# Antibody Fv Variants Against a HicB-like Antitoxin

The target is a HicB-like antitoxin domain-containing protein from Ligilactobacillus.

Target sequence: MEETFVAYPIVITPEKNNEYYQYLVFLPDFGTYCQANSIIEALRVAVKFIRDYALTNELPPMKLELPHSIGEQLVTFVNLEMSN

Starting VH and VL, numbered sequentially along each chain: VH: QVQLVESGGGVVRPGRSLRLSCAASGFTFSSSTMNWVRQAPGKGLEWVAYIVADSAYSYYRDSVKGRFTISRDDSKNTLYLQMNSLRTEDTAVYYCARNLLVKVRDILIPLAFEVWGLGTTVTVSS VL: DIVMTQSPLSLSVTPGEPASISCRSSQSLVFVYGNSLLDWYLQKPGHSPQLLIYLASNRASGVPDRFSGSGSGTEYTLKISRVEAEDVGVYYCMQMLNNIATFGQGTKLEIK

A model of the two together, with the target as the first chain:
Amino acid sequence: MEETFVAYPIVITPEKNNEYYQYLVFLPDFGTYCQANSIIEALRVAVKFIRDYALTNELPPMKLELPHSIGEQLVTFVNLEMSN
Amino acid sequence: QVQLVESGGGVVRPGRSLRLSCAASGFTFSSSTMNWVRQAPGKGLEWVAYIVADSAYSYYRDSVKGRFTISRDDSKNTLYLQMNSLRTEDTAVYYCARNLLVKVRDILIPLAFEVWGLGTTVTVSS
Amino acid sequence: DIVMTQSPLSLSVTPGEPASISCRSSQSLVFVYGNSLLDWYLQKPGHSPQLLIYLASNRASGVPDRFSGSGSGTEYTLKISRVEAEDVGVYYCMQMLNNIATFGQGTKLEIK
């Protein structure tokens, strides 16, 4: 079994005026959002999404470039080990 | 009532610049993903660019990369398209459009252009 | 870029008869959880485009149930069970996988 490491940026934005979720998590290489109530949860839901995506789809090319943050955003990589 | 109104179109010579605006009302603009879509006379629809909520990312079709800049001012509920180094093939009606944000299980996908403006015409000719 | 190919490019239909428009993509449009990122739009003469179908098969708000979408992978179909005069216009499929949107070339629907 060969293991593969992938990394993707995520953009975590505080959700103003949302009583159910504290953060919106954007995954730019996937064009989708996740919701979270903490930064730690934001990282976890992003990893969960990428694993779910990989079950049925070929992962997008890794760009390994971190975008600029805007305002109160946090921009970071999430890293995963994938099994073949 | 959701509404998008484009402005800033006109007639310009090749190599010049124009700035399009799209005024938004009736929804929370700052949480919306916004697009520009164009249509050359007698031709089909062509996506130009989109910008995600909170302006973290912008995406462009290849033919406009480096020449066009999509931006937004959330305090004014306004989407912009700065068009530099205009070419005759940029001649089109330009629409702004808002994505429908679709929930699928635990994710939100910004897809489907549910709301469109009326368009503004850009003509690039000598 | 993902190329979207529509057929036919032109369609002439007698009112009350069915119509079918196909859209083929150069690669799979299936996203997560089996969802296909494929939309259908109608542009009536002199108007802005309007959304008909999203996620291959979901009708947008206010779209009559005579419109239906189906398909998966690389092949998608829009069907109109009974064409009415108000259905005249140009139909476009569109995909937005990988943050780059592309439209098909359009199918002009006319009434005989």
């Amino acid at each position: 079994m060969e293991e593969t490491f992938v990394a993707y940026p995520i953009v975590i934005t505080p959700e103003k005026n949302n009583e159910y979720y504290q953060y919106l998590v954007f995954l730019p290489d996937f064009g989708t959002y996740c919701q979270a109530n903490s930064i730690i949860e934001a990282l976890r839901v992003a990893v969960k999404f990428i694993r779910d995506y990989a079950l049925t789809n070929e992962l997008p090319p890794m760009k390994l470039e971190l975008p600029h943050s805007i305002g109160e955003q946090l921009v970071t990589f999430v890293n995963l080990e994938m099994s073949n | 009532q959701v509404q998008l109104v484009e402005s800033g179109g006109g007639v310009v010579r090749p190599g010049r610049s124009l700035r399009l605006s799209c005024a938004a009302s009736g929804f929370t603009f700052s949480s919306s993903t916004m697009n520009w879509v164009r249509q050359a006379p007698g031709k089909g629809l062509e996506w130009v660019a989109y910008i995600v909520a909170d302006s973290a990312y912008s995406y462009y079709r290849d033919s406009v990369k480096g020449r066009f800049t999509i931006s937004r001012d959330d305090s004014k509920n306004t989407l912009y398209l700065q068009m530099n180094s205009l070419r005759t093939e940029d001649t089109a009606v330009y629409y702004c459009a808002r994505n429908l944000l679709v929930k699928v299980r635990d994710i939100l996908i910004p897809l489907a252009f549910e709301v469109w403006g009326l368009g503004t015409t850009v003509t690039v000719s000598s | 870029d993902i190329v979207m190919t529509q057929s036919p490019l032109s369609l002439s239909v007698t009112p009350g008869e069915p119509a079918s428009i196909s859209c083929r993509s150069s690669q799979s449009l299936v996203f997560v959880y089996g969802n296909s990122l494929l939309d259908w739009y109608l542009q009536k003469p002199g108007h802005s485009p309007q959304l008909l179908i999203y996620l291959a098969s979901n009708r947008a708000s206010g779209v009559p149930d005579r419109f239906s979408g189906s398909g998966s992978g690389t092949e998608y179909t829009l069907k109109i069970s009974r064409v009415e005069a108000e259905d005249v216009g140009v139909y476009y499929c569109m995909q937005m996988l990988n943050n780059i949107a592309t439209f098909g070339q359009g199918t002009k629907l006319e009434i005989k």

All structures and binding outcomes here are computed rather than measured.

## CDR-H3 and CDR-L1

The first trial mutates VH P to Y at position 110, and the variant is predicted to engage the target about as tightly as the starting design, which remains the running best. Proline rests against target G31 and Y33, whereas tyrosine keeps only Y33. VH L101 also loses target Y33, but a new backbone hydrogen bond from VL F31 to target T56 may compensate.

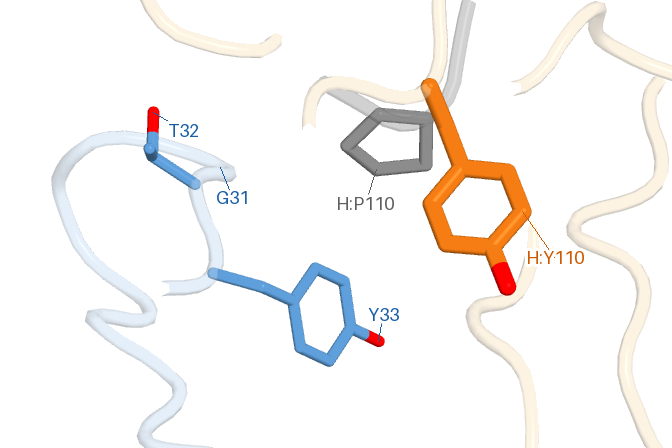
VH P to Y at position 110, with the old side chain gray, the new one orange and target G31, T32 and Y33 blue. The close-ups each come from a single predicted structure, whose polar contacts are dashed; only those that persist from model to model count as bonds in the text.

The modeled complex suggests that VL F to I at position 31 loosens binding. Phenylalanine lies against target F49 and Y53. Isoleucine cannot be placed reliably, so a preference for an aromatic ring is only an inference.

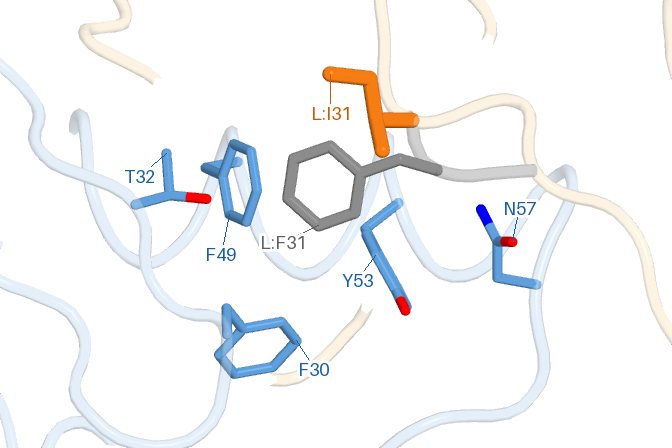
VL F to I at position 31, with target F49 and Y53.

## CDR-H2 and CDR-L3

With VH D to Y at position 54, predicted binding is enhanced, and this variant becomes the running best. Aspartate only grazes target T13, I70 and Q73, while tyrosine packs against target L24 and makes a backbone hydrogen bond to Q73. The larger ring probably covers nonpolar strand surface that a short carboxylate cannot use.

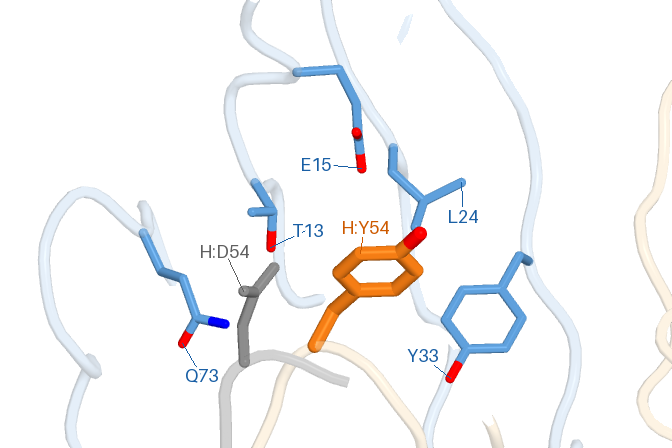
VH D to Y at position 54, with target T13, L24 and Q73.

One would expect the variant with VH Y to G at position 57 to bind about as tightly as the running best, which is retained. Glycine gives up contacts with target V11, F26, P28 and P67. Its neighbors may make up the loss, as VH V52 and A53 settle onto target Y33 and VH A56 onto target V11.

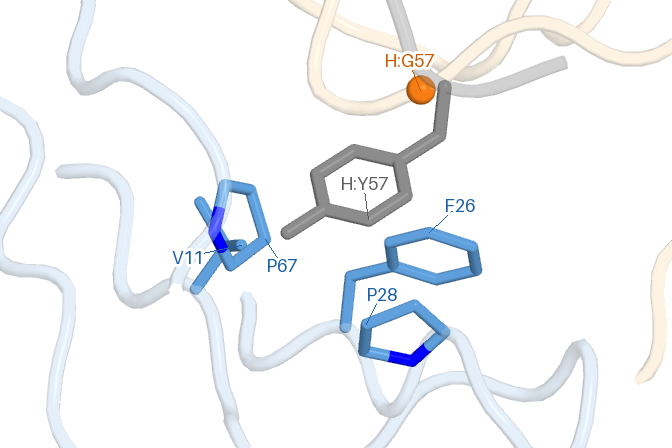
VH Y to G at position 57, with target V11, F26, P28 and P67.

For VL L to V at position 97, the computed effect is roughly neutral, and leucine stays. Leucine only brushes target N57 and valine makes no lasting contact, so little appears to be lost.

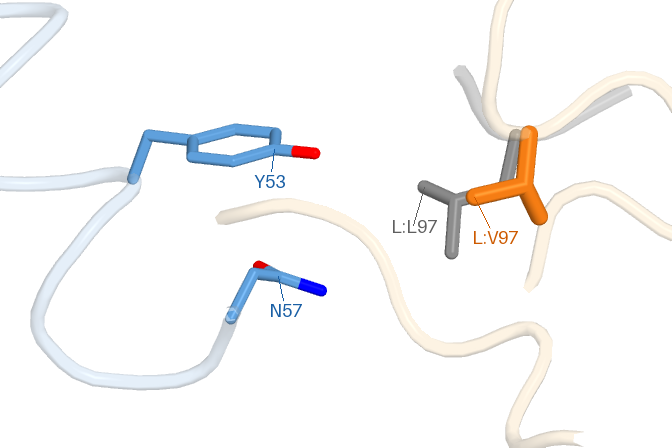
VL L to V at position 97, with target Y53 and N57.

What VL L to D at position 97 does in the model is reduce binding. Aspartate skims target Y53 instead of N57, and VL V30 loses its backbone hydrogen bond to target N57. Since valine is tolerated, the charge is a likelier cause than the removal of leucine.

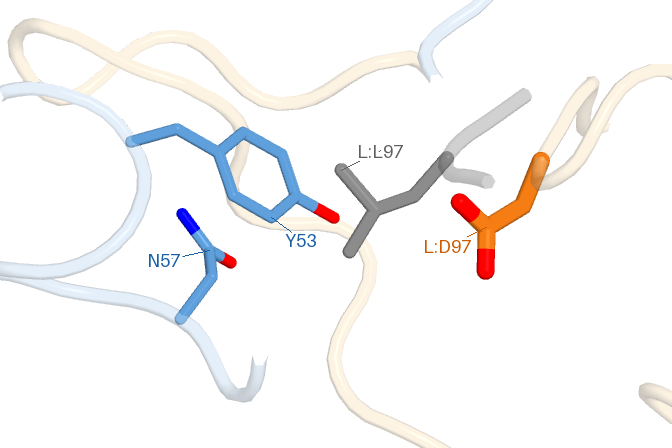
VL L to D at position 97, with target Y53 and N57.

The binder bearing VL N to I at position 98 is predicted to engage the target far more tightly than the running best, and replaces it. A hydrogen bond to target Y53 gives way to packing against target F30. Elsewhere, VH T33 gains packing on target Y33, and VL N99 loses a hydrogen bond to the target G31 backbone. Nonpolar burial apparently outweighs both lost bonds.

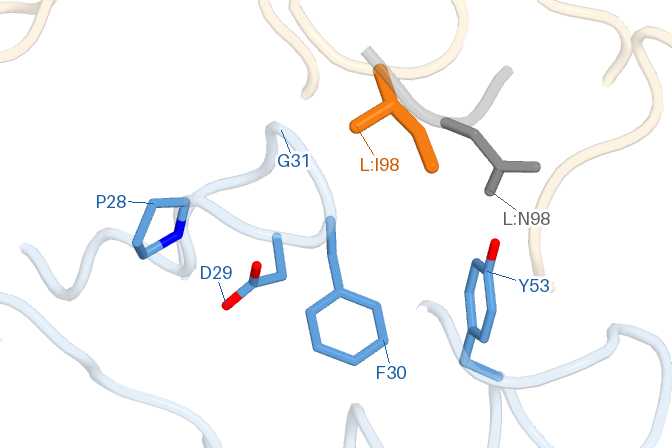
VL N to I at position 98, with target F30 and Y53.

## The target's strands and helix

The modeled complex suggests that VH L to R at position 101, in CDR-H3, greatly loosens binding. Arginine trades leucine's packing on target Y33 for a salt bridge with target E15. VH T33 and L108 also lose their packing on that ring, and VL V32 leaves target D52. The ion pair seems a poor substitute for this nonpolar cluster.

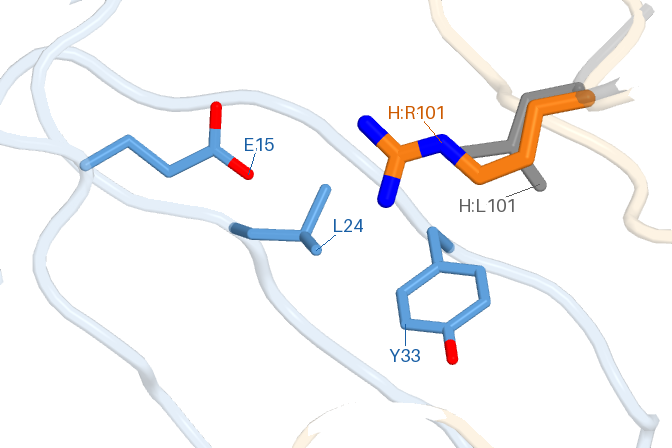
VH L to R at position 101, with target E15, L24 and Y33.

With VH Y to S at position 59, in CDR-H2, predicted binding is sharply diminished. Tyrosine hydrogen-bonds to the target P28 backbone in the starting design, but only lightly meets F26 and P28 in the running best. Serine holds neither. VH T33 and L108 lose packing on target Y33, and VH Y54 loses a hydrogen bond it has formed with target E15.

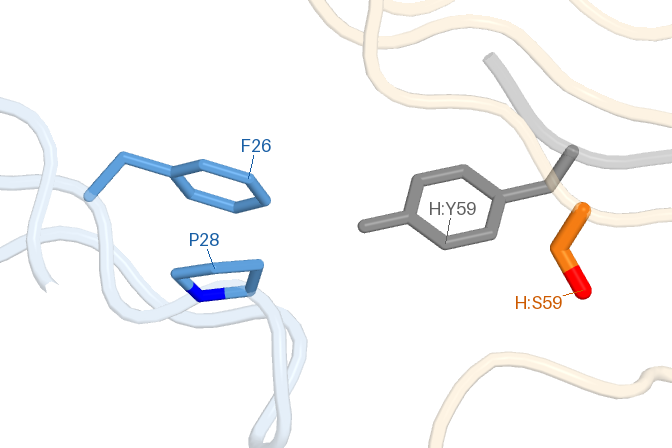
VH Y to S at position 59, with target F26 and P28.

One would expect the variant with VL Y to F at position 33, in CDR-L1, to bind far more weakly. The ring still lies against target D52 on the helix, but its hydrogen bond to that residue disappears, as does packing there by VL V32. Only a hydroxyl is removed, which suggests that the target aspartate needs a donor.

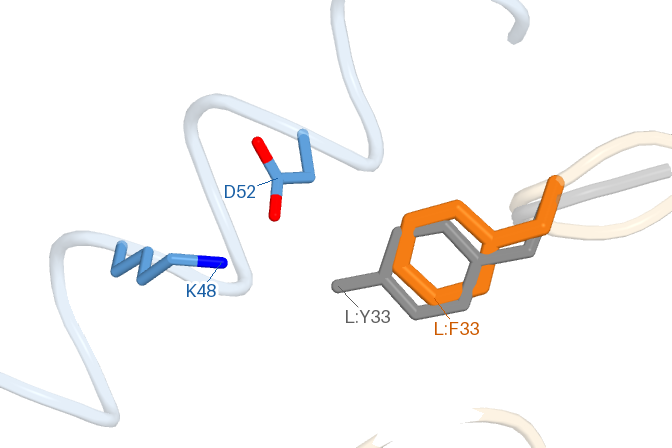
VL Y to F at position 33, with target K48 and D52.

For VH Y to R at position 50, in CDR-H2, the computed effect is unfavorable. Tyrosine just reaches target Y33, whereas arginine finds no stable partner. The cost may be indirect: VH T33 loses its packing on target Y33, VH Y54 its bond to target E15, and VH D106 its salt bridge with target K48.

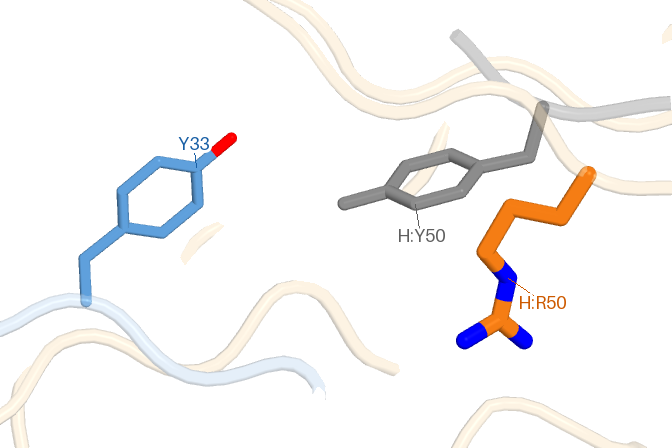
VH Y to R at position 50, with target Y33.

What VH Y to A at position 59 does in the model is reduce binding severely. The light contacts with target F26 and P28 vanish, and VH T33 switches from packing against target Y33 to hydrogen bonding with it. Alanine fares like serine, so serine's polarity is unlikely to be the problem.

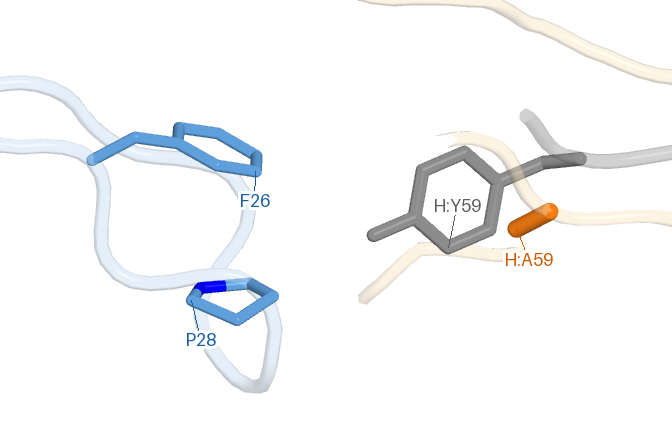
VH Y to A at position 59, with target F26 and P28.

The binder bearing VH I to V at position 107, in CDR-H3, is predicted to engage the target about as tightly as the running best, which stands. Both branched side chains reach target F49, so the extra carbon seems dispensable, although VH Y54 loses its bond to target E15.

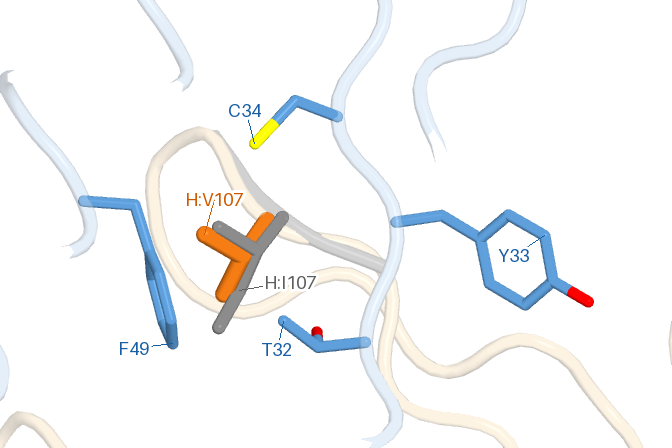
VH I to V at position 107, with target C34 and F49.

The modeled complex suggests that VH L to E at position 108 loosens binding greatly. The backbone pairing with target Y33 survives, but packing against Y33 and Q35 does not. VH T33, VH P110 and VL I98 also lose packing on target Y33, G31 and F30, respectively. A carboxylate is probably costly to bury against this strand.

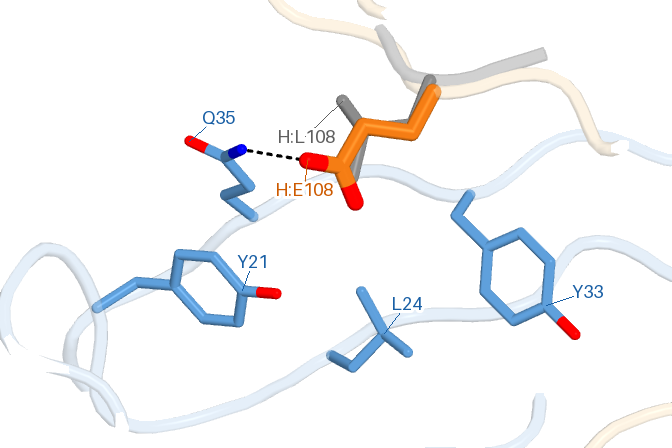
VH L to E at position 108, with target Y33 and Q35.

With VH Y to I at position 59, predicted binding is strongly diminished. Isoleucine keeps no steady contact with target F26 or P28. VL N99 regains its bond to the target G31 backbone, but VH T33 and VL I98 lose their packing and VH D106 its salt bridge. Tyrosine's sparse contacts do not explain three large losses; it may support the surrounding loops.

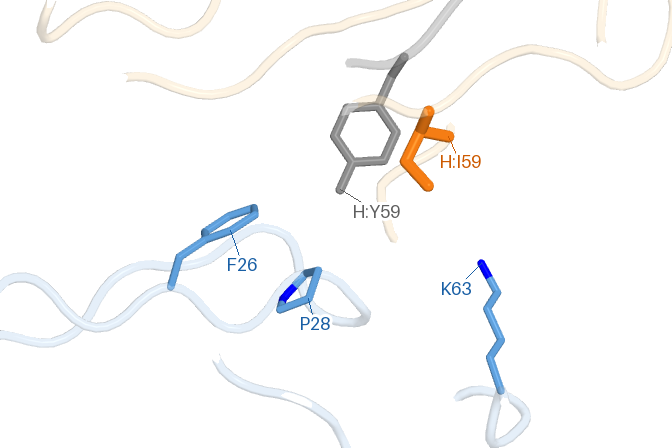
VH Y to I at position 59, with target F26 and P28.

## CDR-H1 and CDR-H2

One would expect the variant with VH T to D at position 33 to bind more tightly, and it becomes the running best. Threonine at this stage only packs against target Y33, while aspartate both packs and hydrogen-bonds, plausibly accepting from the phenolic hydroxyl. VH V52 gains contact with that ring and VL F31 a backbone hydrogen bond to target N57, although VL V32 leaves target Y53.

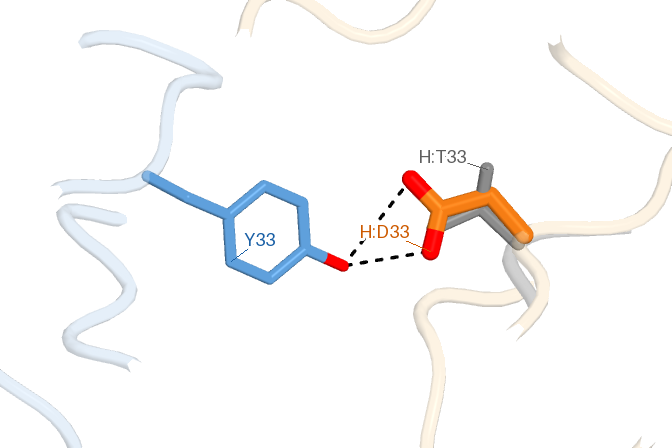
VH T to D at position 33, with target Y33.

For VH D to L at position 33, the computed effect is unfavorable. Leucine keeps the packing on target Y33 but not the hydrogen bond. VH V52 and P110 slip off that ring, and VL V32 shifts from target D52 to Y53. Together with threonine, this suggests that packing alone is worth less here than packing with a hydrogen bond.

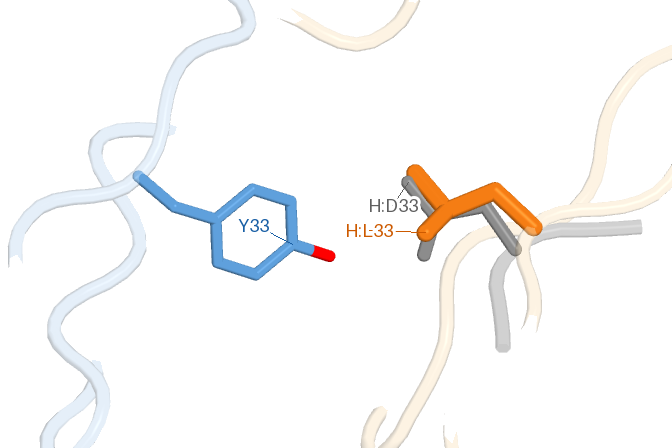
VH D to L at position 33, with target Y33.

What VH A to M at position 56 does in the model is leave binding much as it was, so alanine stays. Alanine scarcely reaches target I70 and Q73, whereas methionine lies against target V11 and Q73. The added contact may be offset by ordering a flexible side chain, or by VL V32 losing target D52.

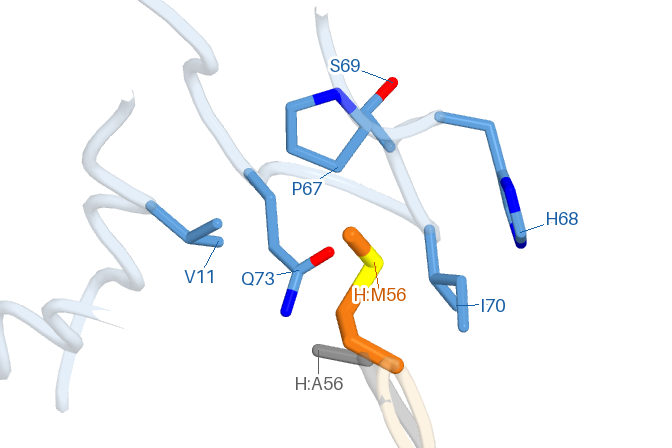
VH A to M at position 56, with target V11, I70 and Q73.

## The whole interface

The best design overall carries VH D to Y at position 54, VL N to I at position 98 and VH T to D at position 33. It is predicted to bind far better than the start, with a confidently modeled interface.

Final sequences: VH: QVQLVESGGGVVRPGRSLRLSCAASGFTFSSSDMNWVRQAPGKGLEWVAYIVAYSAYSYYRDSVKGRFTISRDDSKNTLYLQMNSLRTEDTAVYYCARNLLVKVRDILIPLAFEVWGLGTTVTVSS VL: DIVMTQSPLSLSVTPGEPASISCRSSQSLVFVYGNSLLDWYLQKPGHSPQLLIYLASNRASGVPDRFSGSGSGTEYTLKISRVEAEDVGVYYCMQMLINIATFGQGTKLEIK

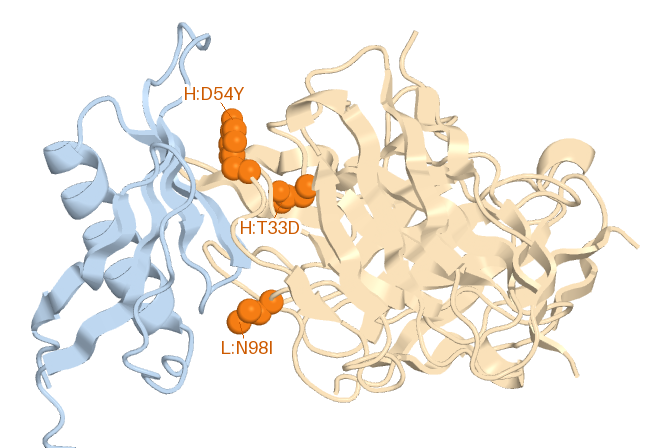
The final complex, with the target pale blue, the binder pale orange and the side chains that differ from the start as orange spheres.

The predictions favor surrounding target Y33 with nonpolar VH L101 and L108 and an acceptor, VH D33. Nearby, they favor tyrosine at VH 54, which finally lies against target T13 and E15, tyrosine at VH 50 and 59 despite their few contacts, and nonpolar VL I98 against target F30. Along the helix, they favor aromatic VL F31 against target F49 and Y53, and the VL Y33 hydroxyl for target D52.

VH 56, 57, 107 and 110 tolerate the mutations tried. The predictions disfavor arginine at VH 50 or 101, acidic residues at VH 108 or VL 97, small or aliphatic replacements at VH 59, and removing the hydrogen-bonding group at position 33 of either VH or VL.